# Side-chain swaps in a minibinder against a DUF2622 protein

Target, a DUF2622 domain-containing protein from Pseudomonadota: MPRFTVRVELHGADTWAHYEKLYEYMAHQGFTDTLVTEQGRVKMPPAEYNYEGTATRAEVLAKAQVAAGRVVTSYAVLVTESAGRTWSGLEKA

Starting minibinder, 66 residues: SIVEVFRKDGWYVFIFEEFDGRYLWVLLYDNDDENDDVPVKAIKTKDDYDTKDEARAAALEALAAQ

Structure prediction before any mutation:
């Protein structure tokens, strides 16, 4: 099953409240801010999201565009289809 | 959720149904090569719509203006 790592950067007045709203809208589109493993769940770095499912990069980008656009008018979205994720220092969720 | 996706004139046309039963659209232009690192042009609706057909018609009108 395809896996995607998505980073969203909000431009302009990008306060903590904006990123809390971003989380809510991303969740509505099927993104999570955690990675679930056999060893437990960890929280992704700030403004990074996980999407797992049958989709193309364009479909995942479109979903993130809808979510980010509900928070602010100017933003950047980067979608990477991930062969895997390796991490250190992430908070247990 | 995405409820309709198709290609027209080099664009992906996405129609979304939101949790409140309203609809919106997103247009993405790309070169259809997922192996390359490329930017895409993105245009998203400023409005939402009562029906999927209305959202699609609005998306196609916006596409034609490109």

The site is mostly helical. Target residues Ala58, Leu61, Ala62, Val66 and Gly69 form a nonpolar strip, bordered by Arg57, Glu59, Lys63, Gln65 and Arg70, with His28, Gln29 and Tyr75 nearby. The binder lays four strands and their loops across this surface. All structures and binding changes here come from a computational model assessing predicted interfaces; none is measured.

Each mutant is built on the best design so far and compared with it, and swaps always refer to the binder.

## 1. E18D and L28W

Binder Glu18, on strand 2, hydrogen-bonds to target Gln29 and forms a salt bridge with Arg70. Binder Leu28, on strand 3, rests against target Ala58, Leu61 and Ala62. The mutant ranks far lower than the start and is dropped. The model cannot place it reliably on the target. Tryptophan may be too bulky, or aspartate too short, but the pair does not separate these explanations.

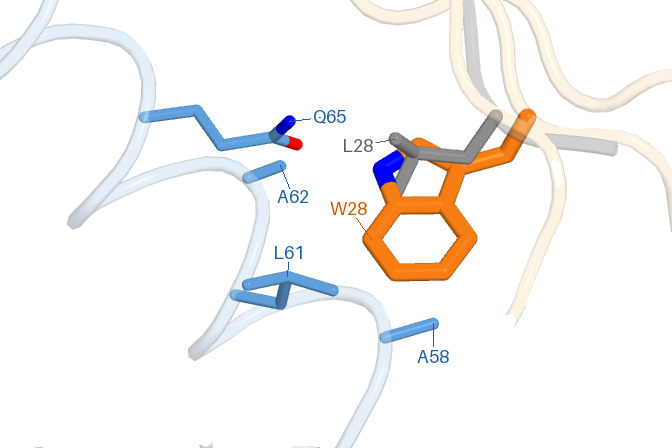
L28W beside target Ala58, Leu61, Ala62 and Gln65, with the old side chain gray, the new one orange and target residues blue. Each close-up shows one of several predicted models, with close polar atoms joined by dashes; the text counts only contacts that most of the models share.

## 2. K44L

On binder strand 4, Lys44 lies against target Gly69 and Tyr75 and hydrogen-bonds to the tyrosine. Predicted affinity increases with leucine, making this the best design so far. Leu44 gives up Tyr75, keeps Gly69 and reaches target Val66. Covering more of the nonpolar strip probably outweighs the lost hydrogen bond.

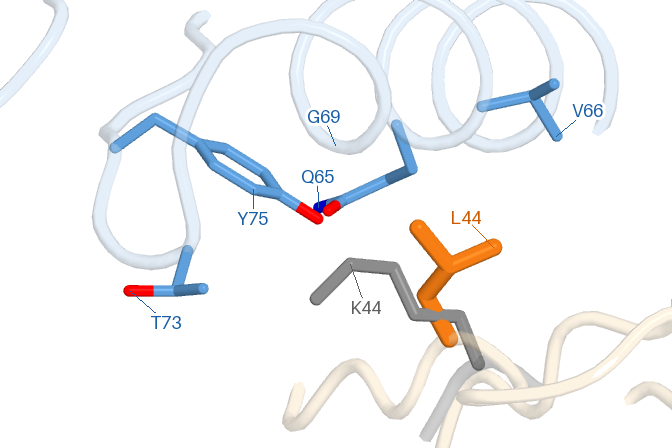
K44L with target Gln65, Val66, Gly69, Thr73 and Tyr75.

## 3. Y12R and F16S

Both swaps are on binder strand 2, where Tyr12 contacts target Ala58 and Phe16 covers target Ala62, Lys63 and Val66. The pair is predicted to be very harmful and is not kept.

Arg12 hydrogen-bonds to target Thr56 and pairs with Glu59, while Ser16 hydrogen-bonds to target Gln29. Binder Glu34 also gains a salt bridge to target Arg57, though binder Ile2 loses target Glu59. The added polar contacts may be poor compensation for an aromatic ring over the strip, but neither swap is tested alone.

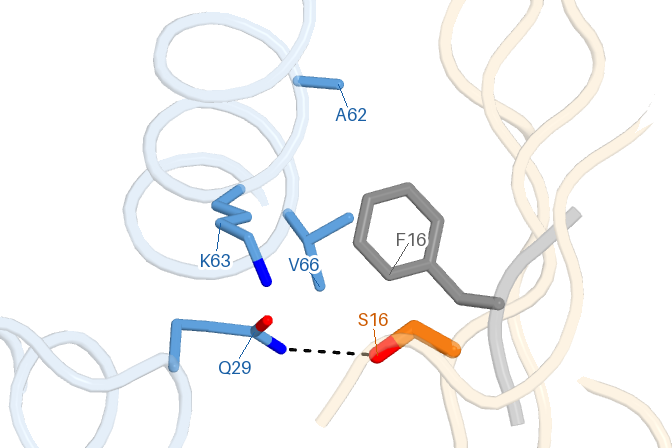
F16S with target Gln29, Ala62, Lys63 and Val66.

## 4. I2K and D36Q

Binder Ile2, on strand 1, leans on target Glu59 and Lys63, and binder loop residue Asp36 makes a backbone hydrogen bond to target Arg57. Predicted affinity decreases sharply, so both swaps are discarded.

Gln36 keeps the backbone bond, whereas Lys2 only grazes the isoleucine's partners. Binder Leu44 also trades target Gly69 for Gln65. Lost packing at position 2 and a positive charge near target Lys63 are plausible causes, although removing an acid near Arg57 could contribute.

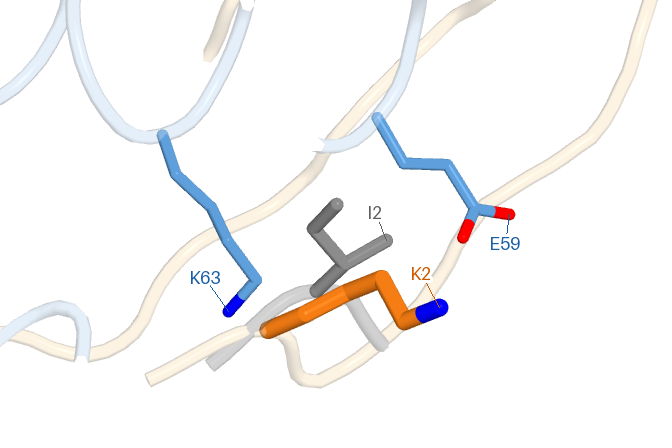
I2K beside target Glu59 and Lys63.

## 5. V40R

In the best design so far, binder loop residue Val40 just brushes target Leu61. The arginine mutant ranks lower, and valine stays. Arg40 makes fuller contact with Leu61, but binder Val26 loses target Ala62. A gain at the edge may come with a small shift at the centre in this background.

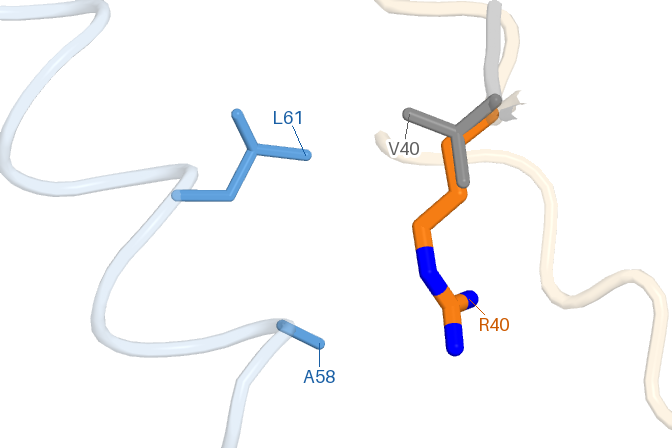
V40R near target Ala58 and Leu61.

## 6. F14W and F19G

Binder Phe14, on strand 2, spans target Ala58, Glu59 and Ala62, while Phe19 in the following loop meets target His28. Together the swaps are predicted to be strongly harmful, and neither is retained. No dependable bound arrangement emerges. A larger ring could crowd the helix, and glycine removes a contacting side chain while loosening the loop, so either might be responsible.

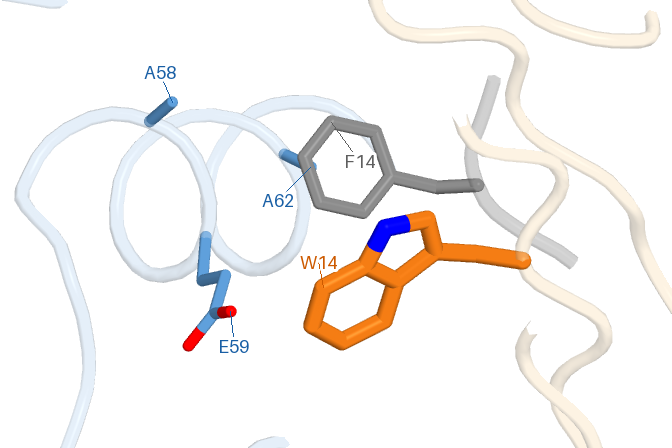
F14W with target Ala58, Glu59 and Ala62.

## 7. D32G

Asp32 sits in a binder loop with no consistent target contact. The swap is predicted to be harmless but brings no gain, so the best design so far is unchanged. Gly32 also stays clear of the target, suggesting that this side chain matters little here.

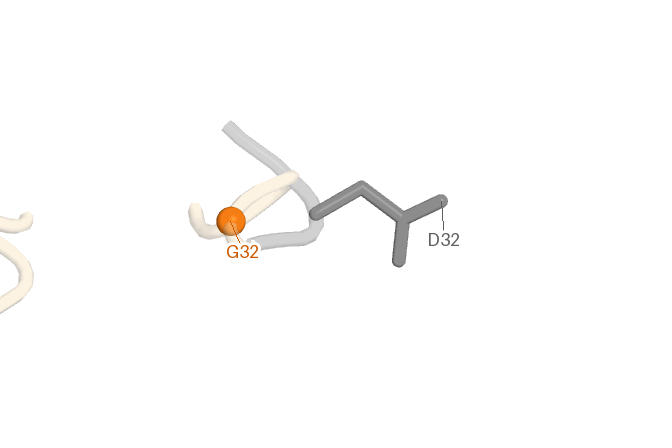
D32G, with no target residue close enough to draw.

## 8. Y12F and L28M

Binder Tyr12 touches target Ala58, and binder Leu28 now contacts target Ala58 and Leu61. This mutant ranks lower and is set aside.

Phe12 keeps Ala58, Met28 adds target Ala62, and binder Val40 settles against Leu61. Meanwhile binder Val26 loses Ala62 and binder Leu44 loses target Gly69. The longer methionine might disturb the sheet's fit, though a cost from the missing tyrosine hydroxyl cannot be excluded.

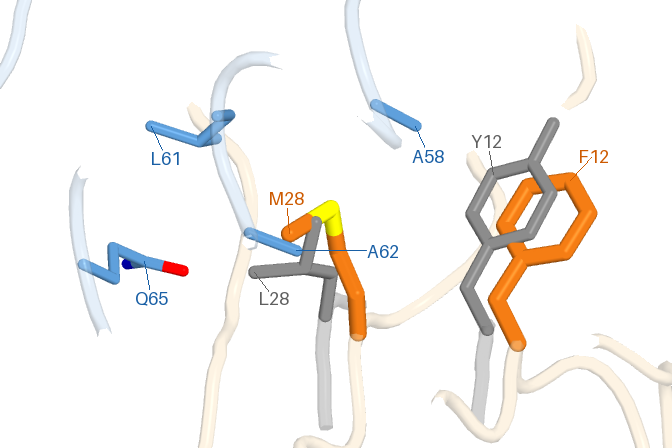
L28M and Y12F with target Ala58, Leu61, Ala62 and Gln65.

## 9. V5M and W25Y

Val5, on binder strand 1, lightly touches target Glu59; Trp25, on strand 3, has no regular partner on the target. Predicted affinity decreases, and the pair is dropped.

Met5 lies more fully against Glu59, and Tyr25 remains outside the interface. Binder Leu28 and Val40 gain target Ala62 and Leu61, respectively. These contacts do not explain the decline; the tryptophan may support the binder's own fold.

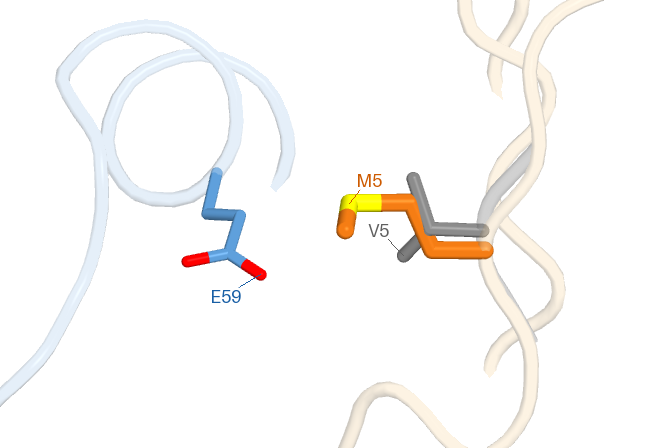
V5M beside target Glu59.

## 10. D53E and Q66V

Neither Asp53, in the binder's helix, nor Gln66, at its C terminus, steadily touches the target. The swaps are predicted to be harmful and are not carried forward. The new residues are likewise uninvolved in the interface, yet binder Val26 loses target Ala62. Any effect is presumably indirect, and the contacts give no clear cause.

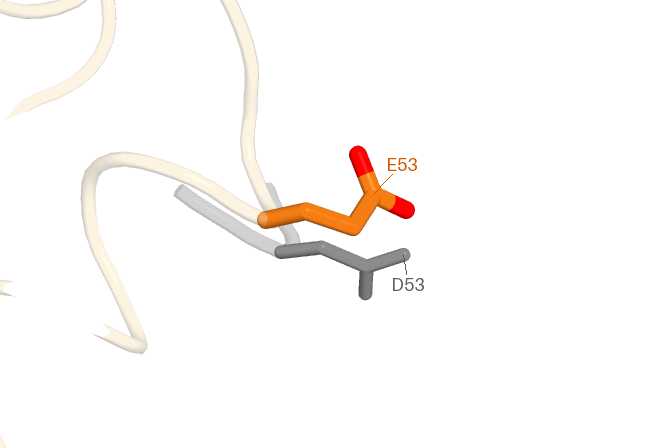
D53E, with no target residue within drawing distance.

## 11. F16N and V26L

Binder Phe16 covers target Ala62, Lys63 and Val66, and Val26 on neighbouring strand 3 shares Ala62. The mutant ranks far lower, leaving the best design so far in place. Its position on the target is uncertain. As with F16S, a small polar residue may fail to replace the ring, but again a second swap clouds the comparison.

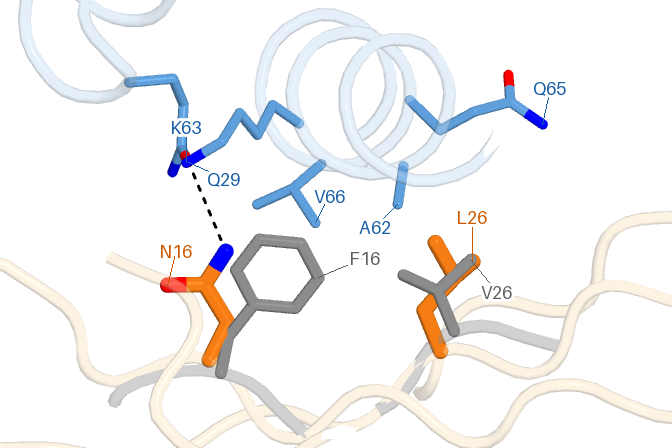
F16N and V26L with target Gln29, Ala62, Lys63, Gln65 and Val66.

## 12. E18I

Binder Glu18 links target Gln29 and Arg70 through a hydrogen bond and a salt bridge. With isoleucine, predicted affinity decreases, so glutamate stays. Ile18 makes neither interaction and only skims Gln29, while binder Val26 loses target Ala62. This polar edge appears to favor a negative charge facing the arginine.

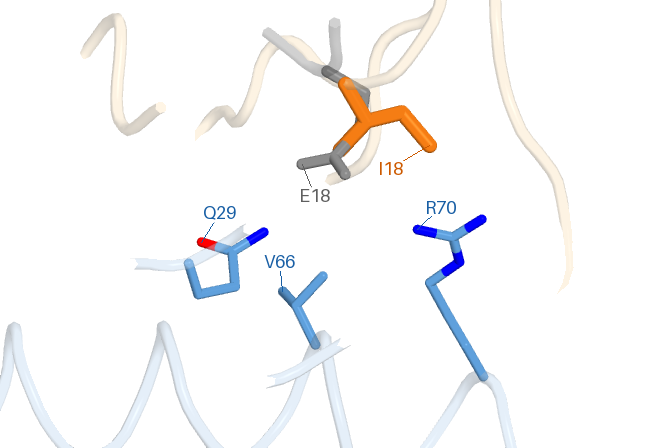
E18I with target Gln29, Val66 and Arg70.

## 13. I2N and V26S

Binder Ile2 contacts target Glu59 and Lys63, and binder Val26 sits over target Ala62. Making both polar is predicted to be severely harmful, and the mutant is discarded. The model settles on no trustworthy complex. Burying polar groups without hydrogen-bond partners is costly, and both new residues favor strands less than the old ones, so packing or folding could suffer.

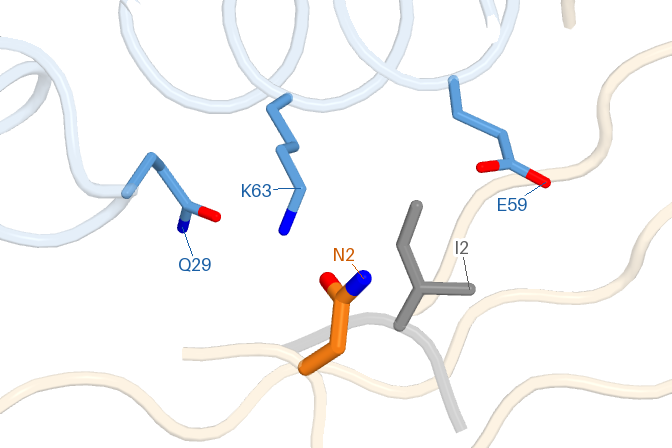
I2N near target Gln29, Glu59 and Lys63.

## 14. E18D and E34D

Two binder acids are shortened: Glu18, which engages target Gln29 and Arg70, and loop residue Glu34, which has no persistent target contact. Predicted affinity is about unchanged, and the swaps are not adopted.

Asp18 keeps the salt bridge without the Gln29 hydrogen bond, and Asp34 remains free. Taken with E18I, this suggests that charge matters more than length at position 18. It also makes L28W the likelier problem in mutant 1.

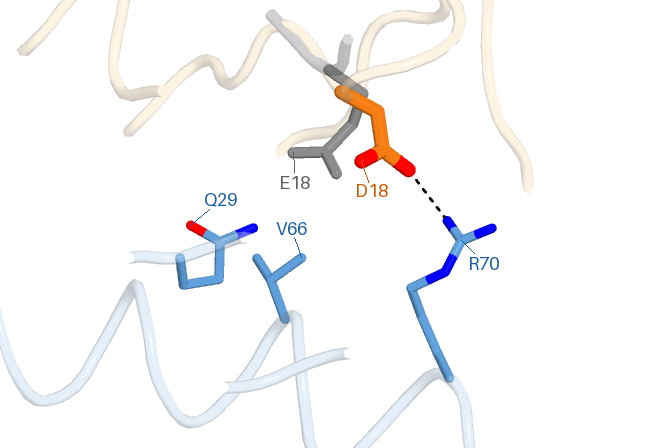
E18D with target Gln29, Val66 and Arg70.

## 15. Y12R and L24E

Binder Tyr12 rests on target Ala58, while Leu24, on binder strand 3, has glancing contact with target Val66 and Arg70. Predicted affinity decreases steeply, and neither swap is kept. The modelled complex is too uncertain to assign contacts. Glutamate may be unwelcome beside nonpolar Val66 despite the nearby arginine. Y12R is also suspect, since mutant 3 shares it.

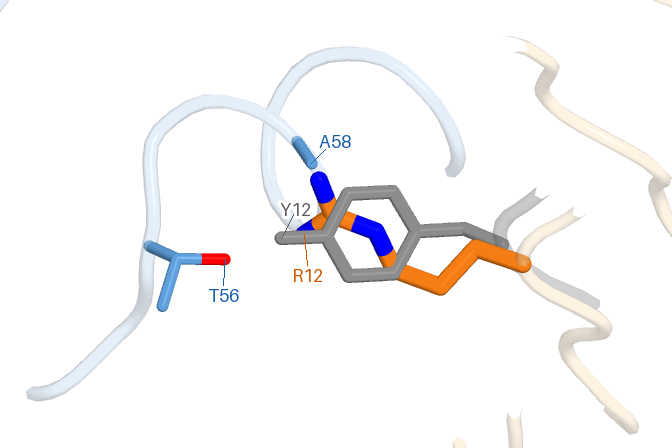
Y12R beside target Thr56 and Ala58.

## 16. Y12L and N35S

Binder Tyr12 again starts against target Ala58, and binder loop residue Asn35 makes no lasting target contact. The mutant ranks higher and becomes the best design so far, adding both swaps to K44L. Leu12 only just reaches Ala58, and Ser35 stays off the target. The contacts do not account for the gain or show which swap supplies it, but an aromatic ring at position 12 seems dispensable.

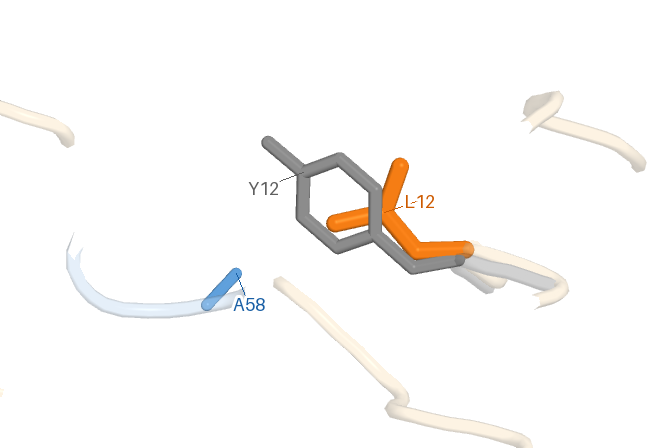
Y12L beside target Ala58.

## 17. D32G and V40R

In the binder's loop, Asp32 still has no steady target partner, while Val40 now lies against target Leu61. The combination is predicted to be helpful, and both swaps join the best design so far.

Arg40 maintains the Leu61 contact, probably through its hydrocarbon stem. Gly32 remains apart from the target, and binder Leu28 gains target Ala62. Separately, on the earlier background, D32G is neutral and V40R ranks lower. Glycine's flexibility, or the intervening Y12L and N35S, may help accommodate the arginine.

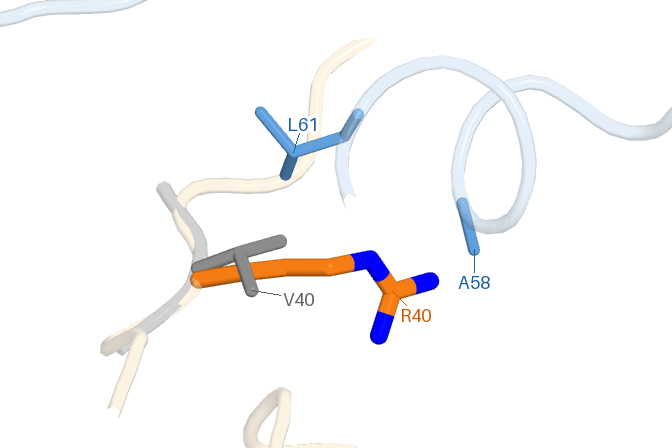
V40R with target Ala58 and Leu61.

## 18. V26L

Binder Val26 faces target Ala62 at the centre of the site. The leucine mutant ranks about level, so valine remains. Leu26 keeps Ala62 and adds target Gln65, while binder Phe14 loses target Ala58, changes that may cancel. This tolerance points to F16N as the main liability in mutant 11, although the backgrounds differ.

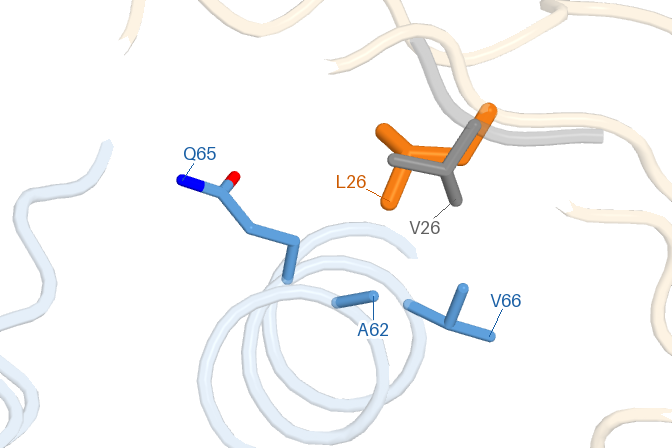
V26L with target Ala62, Gln65 and Val66.

## 19. F19M

Binder loop residue Phe19 lies against target His28. Methionine is predicted to be harmless, without a clear benefit, and is not adopted. Met19 preserves the contact, suggesting that a flexible nonpolar side chain can stand in for the ring.

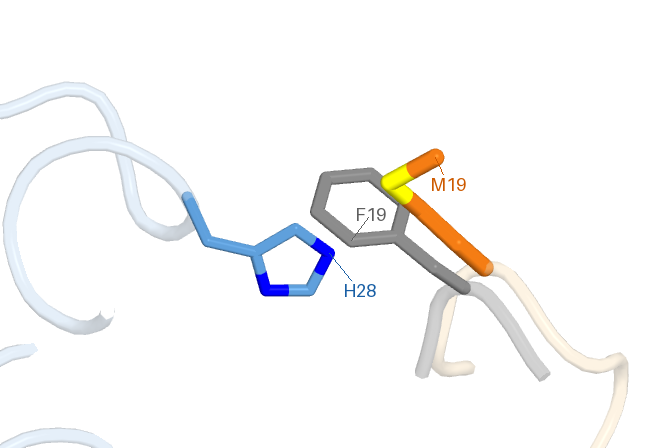
F19M beside target His28.

## The best design overall

Mutant 17 is the overall best, carrying Y12L, D32G, N35S, V40R and K44L. It ranks far higher than the start, and its interface is predicted with confidence.

Final sequence: SIVEVFRKDGWLVFIFEEFDGRYLWVLLYDNGDESDDVPRKAILTKDDYDTKDEARAAALEALAAQ

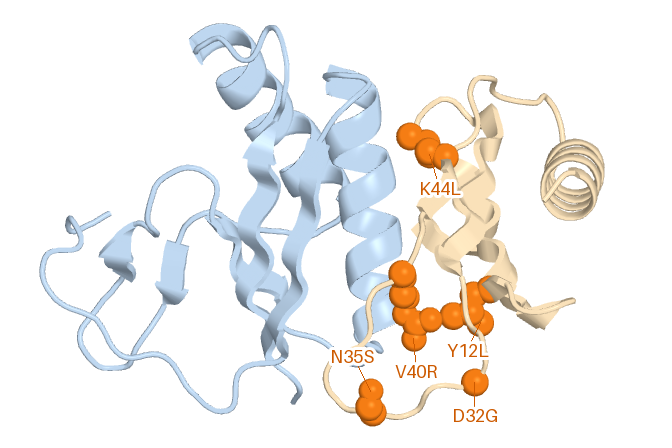
The whole final complex, with the target pale blue, the binder pale orange and side chains that differ from the start as orange spheres.

## What this target wants from a binder

The predictions favor a nonpolar sheet face over the target's Ala58, Leu61, Ala62 and Val66. Binder Phe14, Phe16, Val26 and Leu28 form its centre, with Ile2 against target Glu59 and Lys63 and Ala42 against target Gln65. Binder Leu44 extends the cover over target Val66 and Gly69 and is the only gain traced to a single swap. Phenylalanine is the best-supported choice at positions 14 and 16, as is leucine at 28, while 26 accepts valine or leucine.

At the rim, the predictions favor an acid at binder position 18, facing target Arg70, and phenylalanine or methionine at 19, facing target His28. Binder Asp36 holds target Arg57 through a backbone hydrogen bond. Binder Arg40 covers target Leu61, but is favored only alongside other swaps.

The changes to avoid appear to be polar or charged residues at binder positions 2, 16, 24 and 26, tryptophan at 14 or 28, arginine at 12 and glycine at 19, though all these warnings rest on paired swaps. Extra contacts alone do not ensure higher predicted affinity: the model favors a close nonpolar fit at the centre, with charge kept at the edge.